# Reshaping a nanobody's interface with an RNA polymerase alpha domain protein

The target was a protein from Bacilli containing an RNA polymerase alpha subunit C-terminal domain. The sequence used may represent only one domain of it.

Target sequence: MLILTFEHFLTTLSKPANRALQHHGIDSFEKLAALTEKEVLNFHGVGPASLPLLTHGLAQANLSIKK

Starting nanobody (VHH): QVQLQESGGGLVQAGGSLRLSCAASGSISSIYVWTWYRQAPGKQREWVATMFPDGFVHYASSVEGRFTLSRDNAKNTVYLQMNSLKPEDTAVYYCNLIQNSEEYWGQGTQVTVSS

In silico complex, binder last:
């Protein structure tokens, strides 16, 4: 399977998590990778259940979330 | 609209195995995420495993090496093979699907592991 676009990746998230990323201007894997795990979990609507999805999405783009 | 139906739960002795199924019906997208959760009496719902659109699976550390999540795309079905079951695996197991940021849940299937 090919790497998902960021727009398609967003569709794998719950509505609250998708909205939270958009609200904070996170519109690319590069911008997502610039956040720490703590920062993204502080977004209203992003909970620990989102972390596996975020981590895997970044990994497909050869990126990782900061610790 | 998507409906999920779990099956395969039951009573098993510690050390035994069970295979859960979750079949999806309705309008299935080309991009979706499967997740299994479980909830024991009096506890919060616990994440078990997630299969990503590319087929890669992440497991909770409590089940890694014992549980295997696989899929049959022709049947729109995922399977959770649970080996080396322990009493602490006792819970209602829920199938979850996300597509287009819409979340769908099954009704749950009871797994009971006796010592």
């Amino acid at each position: 399977m090919l790497i998902l676009t960021f727009e398609h990746f967003l569709t794998t998230l719950s509505k609250p998590a998708n909205r939270a990323l958009q609200h904070h201007g996170i519109d690319s894997f590069e911008k997502l990778a610039a956040l720490t795990e703590k920062e993204v979990l502080n977004f209203h609507g992003v909970g620990p259940a989102s972390l596996p999805l975020l981590t895997h999405g970044l990994a497909q783009a050869n990126l990782s979330i900061k610790k | 609209q998507v409906q999920l139906q779990e099956s395969g739960g039951g009573l098993v002795q510690a050390g035994g195995s069970l295979r859960l199924s979750c079949a999806a019906s309705g309008s299935i997208s080309s991009i979706y995420v499967w997740t299994w959760y479980r909830q024991a009496p009096g506890k919060q719902r616990e994440w078990v495993a997630t299969m990503f659109p590319d087929g890669f699976v992440h497991y909770a550390s409590s089940v890694e090496g014992r549980f295997t999540l696989s899929r049959d795309n022709a049947k729109n079905t995922v399977y959770l093979q649970m080996n080396s079951l322990k009493p602490e695996d006792t819970a209602v197991y829920y199938c979850n699907l996300i597509q287009n940021s819409e979340e769908y849940w099954g009704q749950g299937t009871q797994v009971t592991v006796s010592s």

The site spanned two stretches of the target: the helices and loops from its N-terminus to N18, and the helix bearing P52, L53 and H56. Numbering is sequential along each chain and follows no antibody scheme. Below, residues belong to the binder unless assigned to the target.

All structures and effects on binding came from computer modelling, and none was measured. Each candidate was built from, and compared with, the baseline, meaning the best design up to that point.

## CDR2 and the neighbouring nonpolar contacts

Compared with the baseline, F52L, D54S and I98F together produced far looser predicted binding. F52 had rested against target P52, L53 and H56, D54 had hydrogen-bonded to that histidine, and I98 had lain along target T12, L13 and S14. The candidate could not be placed reliably, so its new contacts were unknown and no single substitution could be blamed.

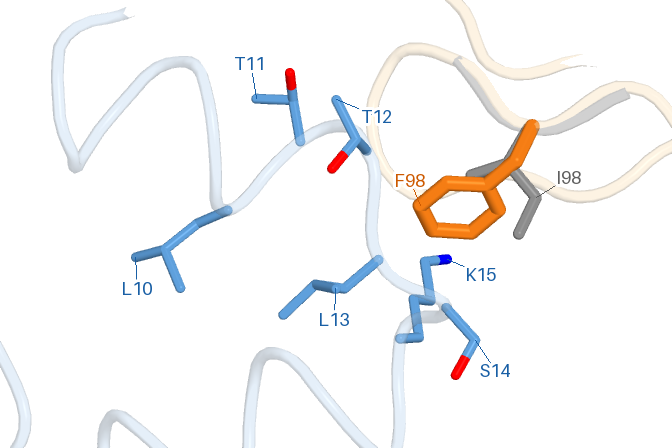
I98F overlaid on the baseline pose beside target L10 to K15, with the old side chain gray, the new one orange and target residues blue. Dashes in these pictures mark polar contacts in a single prediction; the text goes by what most predictions agree on, which may be fewer bonds.

Variant T50F had a predicted affinity similar to the baseline's and was not kept. Threonine had only grazed target L53, whereas phenylalanine reached target A49, P52 and L53. An aromatic ring suits such nonpolar neighbours, and framework W47 also gained contact with target A49. However, S101 lost its backbone hydrogen bond with target K15, which may have offset the gains.

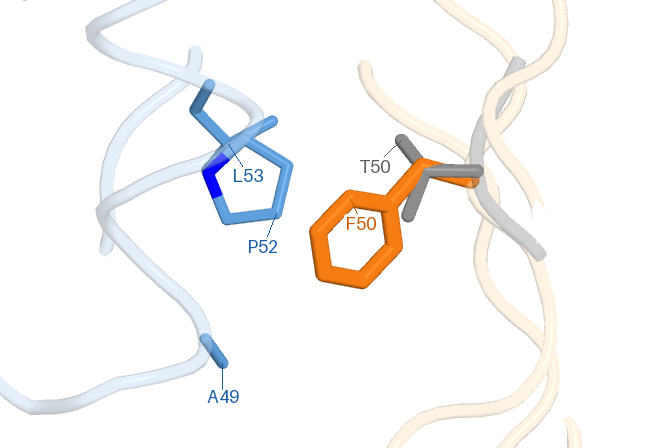
T50F beside target A49, P52 and L53.

The takeaway for F52L, P53D and F56Y was that predicted binding deteriorated sharply. Both phenylalanines had touched target H56, while P53 had skimmed target L4 and T12. No dependable pose emerged. Losing an aromatic ring and trading a rigid proline for a charged residue could each have unsettled CDR2.

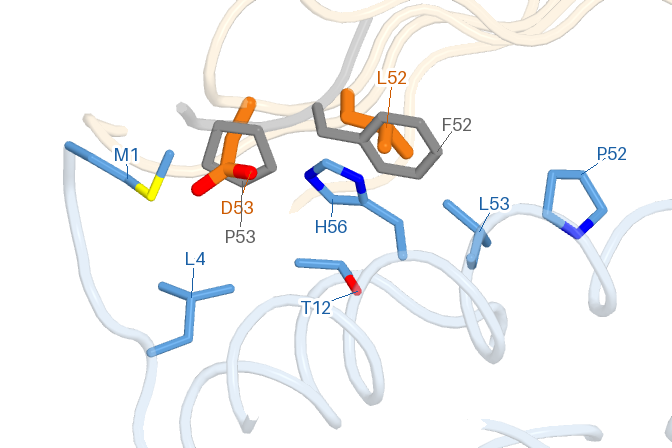
F52L and P53D with target M1, L4, T12, P52, L53 and H56.

## CDR3, CDR2 and the target surfaces facing them

Introducing F52H, I98F and S101F greatly lowered predicted binding. S101 had hydrogen-bonded to the backbone of target L10 and L13 and to target N18, while its own backbone paired with target T11 and K15. Phenylalanine has no hydroxyl to offer that network. Still, two nonpolar contact residues changed as well, and the modelled complex was too uncertain to separate the effects.

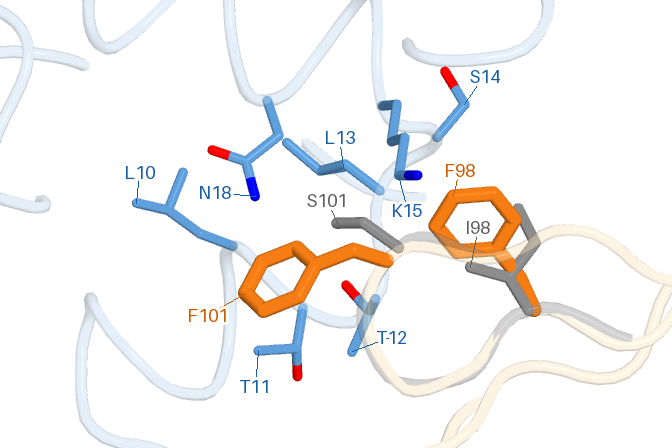
S101F and I98F overlaid on the baseline pose, with target L10 to K15 and N18.

Frankly, the S101T mutant looked like a large step backward in predicted binding. Threonine retains a hydroxyl and adds only a methyl group, yet the candidate had no reliable placement. Branching so near the backbone may have prevented the geometry serine used to reach target L10, L13 and N18. A normally conservative substitution can be costly where hydrogen bonds must line up precisely.

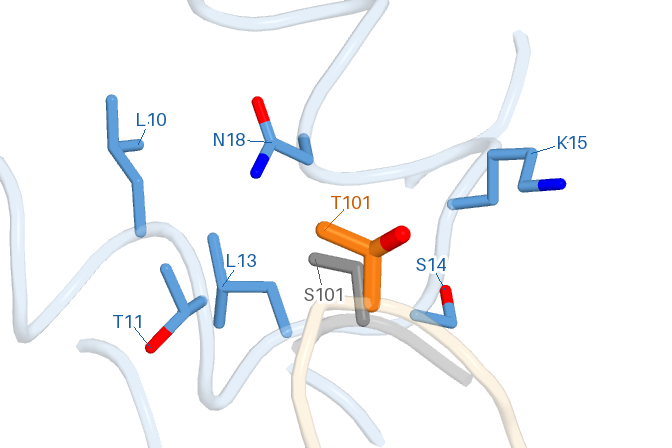
S101T among target L10, T11, L13, K15 and N18.

Relative to the baseline, T50S, P53E and N100R produced much looser modelled binding. S50 still brushed target L53, and R100 kept the backbone bond to target T11, but E53 made no lasting contact. Elsewhere, F52 lost target P52, D54 stopped nestling against target H56, and S101 lost its bond to the backbone of target L13. The substitutions therefore seemed to disturb contacts made by unchanged residues.

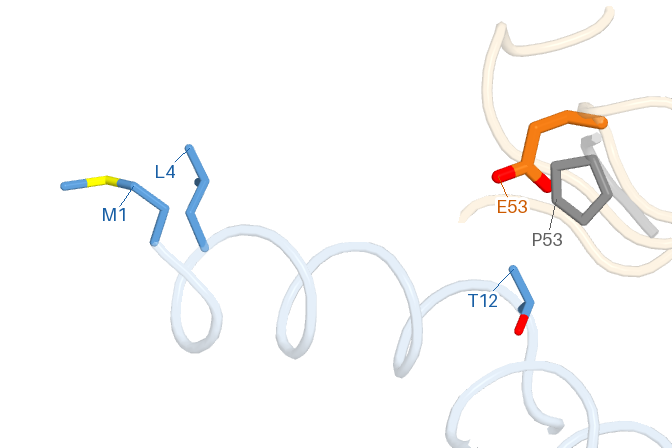
P53E near target M1, L4 and T12.

The variant carrying V33I, F52A and S101T had far lower predicted affinity than the baseline. V33 had bridged target T12 and L53, and alanine removed the ring that F52 had laid against the target helix. No trustworthy pose showed the consequences, although S101T had been enough for a large loss by itself.

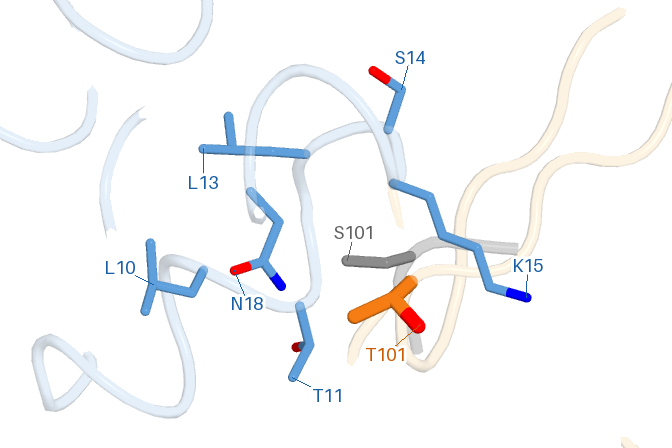
S101T overlaid on the baseline pose near target L10, T11, L13, K15 and N18.

For V33Q, I98T and E103A, the upshot was a steep decline in predicted binding. V33 and I98 had both supplied nonpolar contact with target T12, while E103 had scarcely reached target S14. Making the first two positions polar plausibly weakened that packing, but the complex was too uncertain to confirm it.

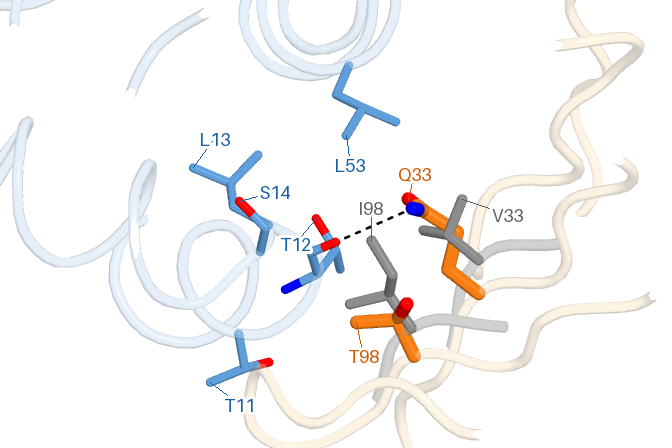
I98T and V33Q with target T11 to S14 and L53.

Introducing E102D left predicted binding essentially intact. Aspartate preserved the salt bridge with target K15 despite being a carbon shorter, which suggested that the flexible lysine could accommodate either acid. With no clear gain, the baseline kept E102.

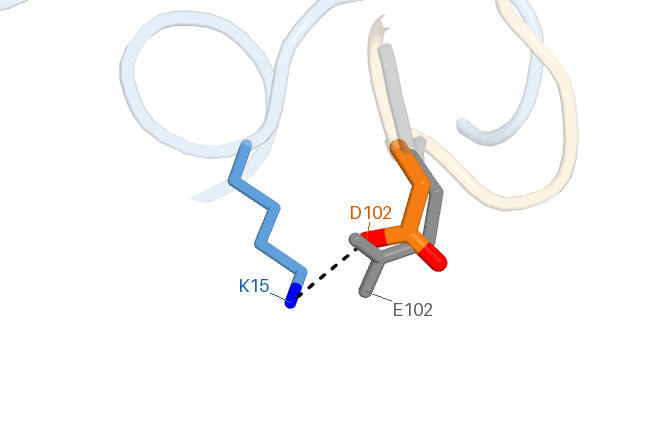
E102D beside target K15.

The T50W, F52Y and S101W mutant looked like a major setback in the predictions. It enlarged two side chains facing target L53 and replaced the hydrogen-bonding serine with a bulky indole. Crowding and lost hydrogen bonds were both plausible causes, but there was no credible pose in which to tell them apart.

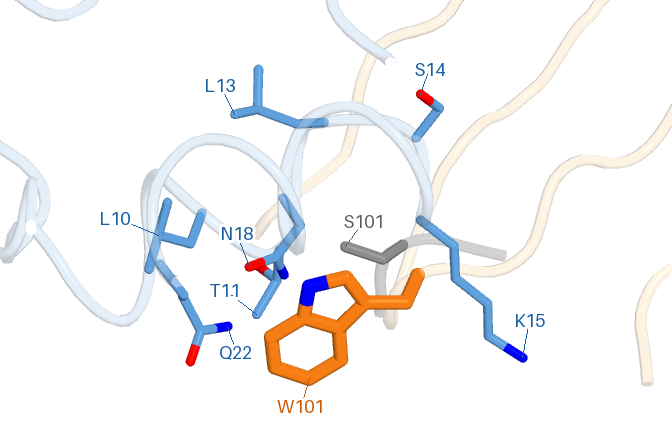
S101W overlaid on the baseline pose near target L10, L13, K15, N18 and Q22.

## CDR1 and the adjoining loops

Against the baseline, I31F, F52S and I98L produced far weaker computed binding. I31 had touched target L4 and H8, F52 the helix around target L53, and I98 target T12 to S14. Separate patches thus changed at once, and with the candidate's placement unresolved, the loss could not be traced to any one of them.

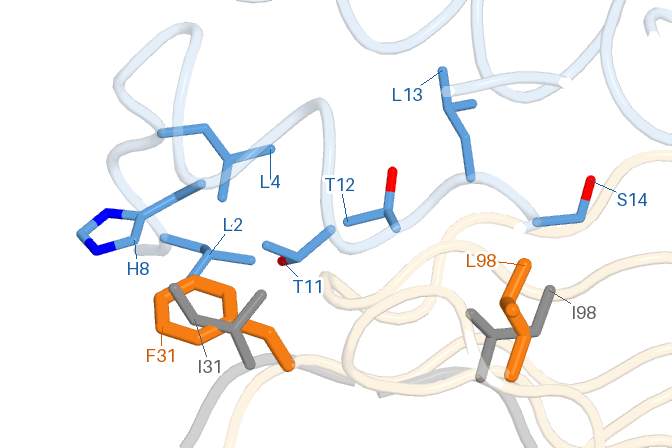
I98L and I31F with target L2, L4, H8 and T11 to S14.

Variant Y32N had higher predicted affinity than the baseline and replaced it, so subsequent candidates carried N32. Neither tyrosine nor asparagine made persistent contact with the target, leaving the gain unexplained by contacts. An indirect effect on CDR1 was possible, since this position lies between the contacting residues I31 and V33.

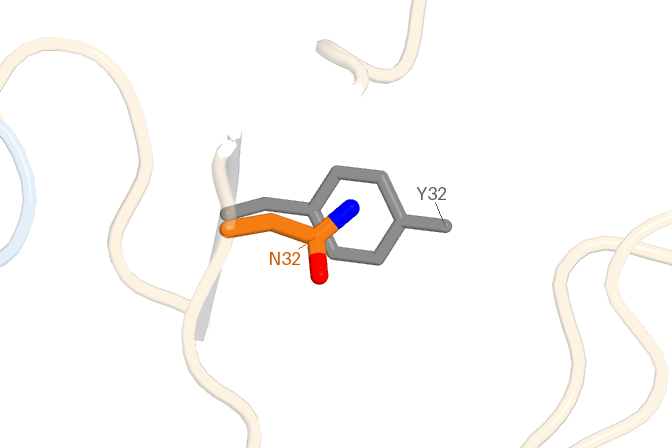
Y32N, with no target residue near enough to be drawn.

## Backbone pairing and the target helix

The takeaway for N100D was that predicted binding held steady, and the baseline stayed unchanged. Both residues formed a backbone-to-backbone hydrogen bond with target T11. That bond does not use the side chain, which probably explained why an acid could stand in for a similarly shaped amide.

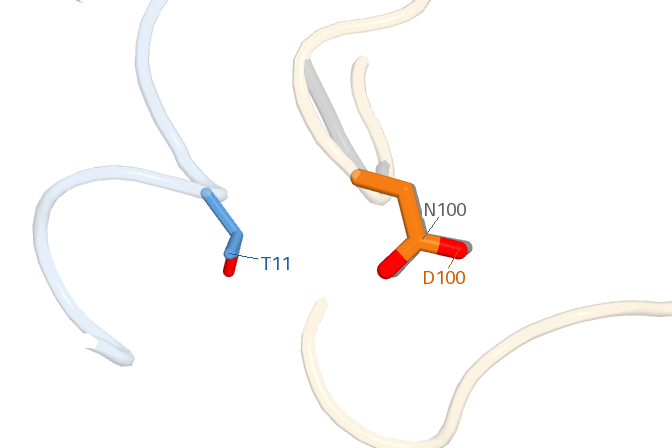
N100D beside target T11.

Introducing F52Y, F56W and S101T lowered predicted binding severely. Y52 retained the helix contacts and added a hydrogen bond to the backbone of target P52, while W56 stayed against target H56. T101 kept the backbone pairing and leaned on target T11, but lost the bonds to target L10, L13 and N18. Given its earlier result alone, S101T was the likeliest cause, though the aromatic substitutions were not isolated.

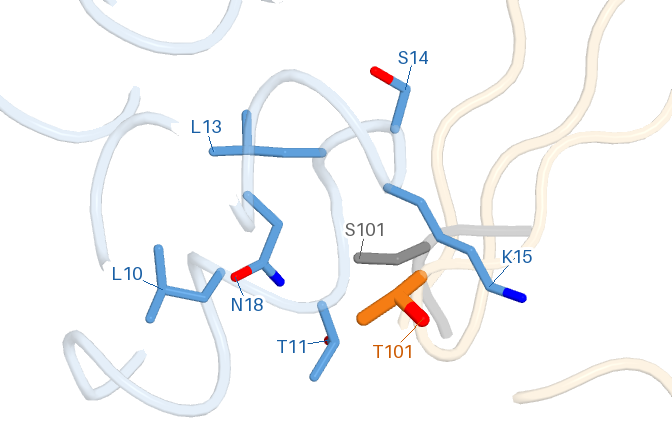
S101T with target L10, T11, L13, S14, K15 and N18.

Honestly, the S101R mutant looked like a step backward for predicted binding. Arginine lay against target L10, T11 and N18 and kept hydrogen bonds with target T11 and N18, but lost those to the backbone of target L10, L13 and K15. The decline was milder than with threonine, suggesting that geometry mattered here beyond size alone.

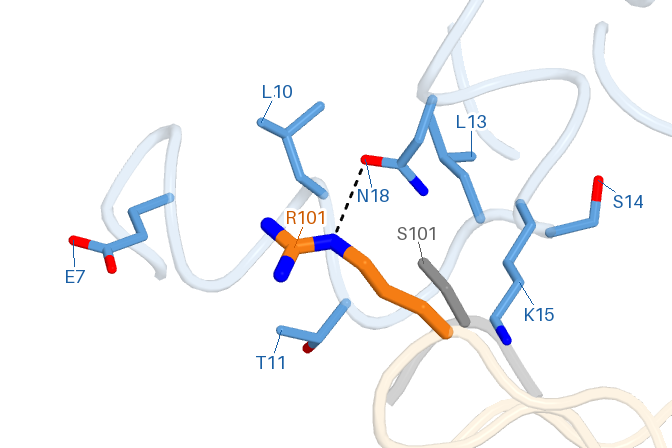
S101R among target E7, L10, T11, L13, K15 and N18.

Compared with the baseline, F52K produced much looser predicted binding. Phenylalanine had presented a broad nonpolar face to target P52, L53 and H56, and with lysine no convincing pose remained. This candidate isolated position 52, and it suggested that a flexible, charged chain was a poor replacement for the ring on that surface.

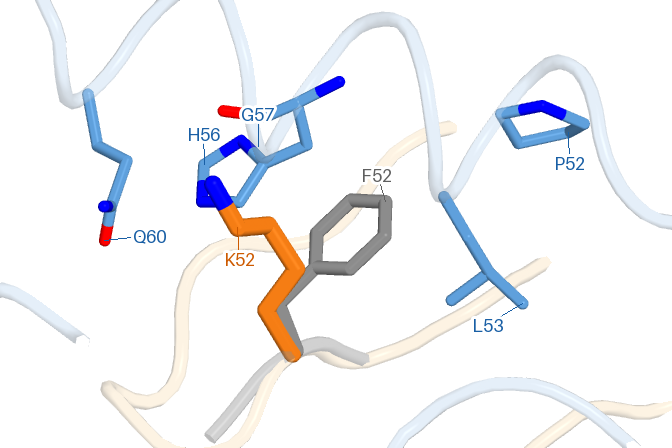
F52K overlaid on the baseline pose beside target P52, L53, H56, G57 and Q60.

The variant combining F52I, P53E and S101G had lower predicted affinity than the baseline. I52 maintained the helix contacts, but G101 kept only the backbone bond with target T11. The faint contacts of position 53 moved from target L2, L4 and T12 to target H56 and Q60.

The whole binder appeared to shift. Framework Y37 gained target A49 and W47 gained target P48 and A49, while I31 left target L4 and H8 and N100 lost its bond to target T11. The added contacts apparently did not repay the losses.

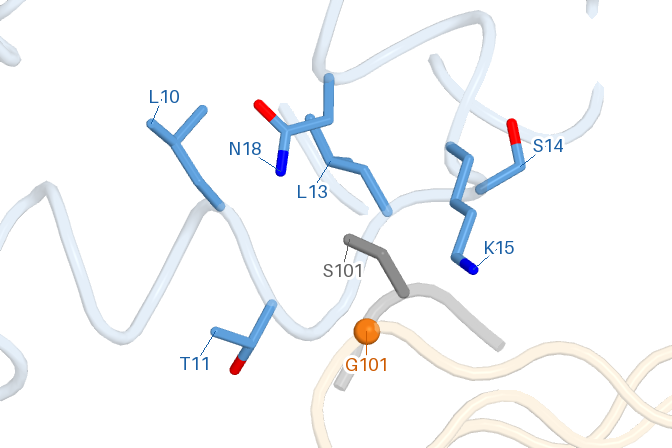
S101G near target L10, T11, L13, K15 and N18.

For T50F, H58L and N100D, the upshot was a large improvement in predicted binding, and all three entered the baseline. F50 covered target A49, P52 and L53, where threonine had only grazed the leucine. L58 met target P52, whereas histidine had made no stable contact. D100 preserved the backbone bond with target T11, and Y37 gained target A49.

T50F and N100D had each changed little alone, and H58L was never tested separately, so the gain could have come from the leucine or from the combination. One reasonable inference was that F50 and L58 built a continuous nonpolar surface around target P52 while S101 kept its hydrogen bonds.

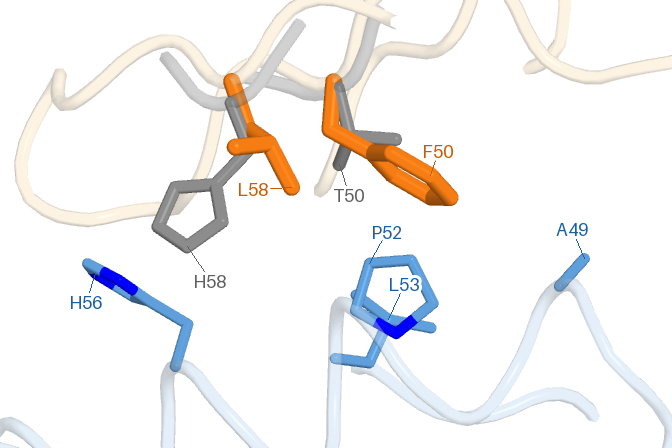
T50F and H58L with target A49, P52, L53 and H56.

## The whole interface

The best design overall carried Y32N, T50F, H58L and N100D. Its interface was modelled with confidence, and its predicted binding was far better than that of the starting nanobody.

Final sequence: QVQLQESGGGLVQAGGSLRLSCAASGSISSINVWTWYRQAPGKQREWVAFMFPDGFVLYASSVEGRFTLSRDNAKNTVYLQMNSLKPEDTAVYYCNLIQDSEEYWGQGTQVTVSS

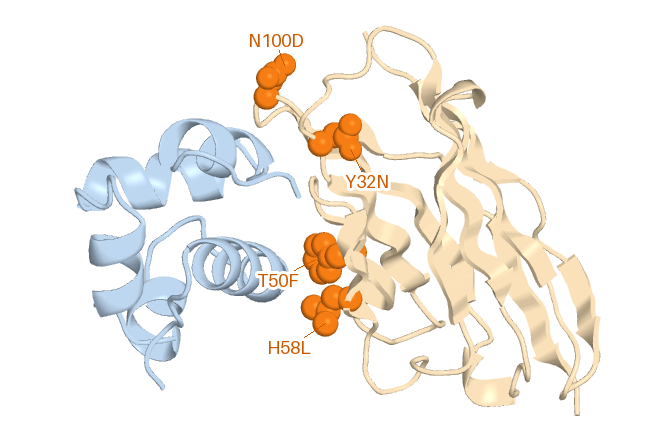
The whole final complex, with the target pale blue, the binder pale orange and the side chains changed from the start shown as orange spheres.

On the target helix from A49 to H56, the predictions favored broad nonpolar coverage: aromatic F50 and F52 together with L58, flanked by Y37, W47 and F56, with D54 hydrogen-bonding to target H56. Aliphatic I31, V33 and I98 covered the target's N-terminal stretch, although none was varied alone. Just off the interface, asparagine was preferred to tyrosine at position 32.

Around target L10 to N18, the predictions favored precise hydrogen bonding, with serine at binder position 101. Position 100 accepted asparagine or aspartate, and either acid at 102 paired with target K15.

The clearest things to avoid were replacing S101, even with threonine, and putting lysine in place of F52. Every candidate that altered P53 or I98 also lost predicted binding, though always alongside other substitutions. Overall, the predictions favored extending nonpolar contact around target P52 while preserving the hydrogen bonds of CDR3.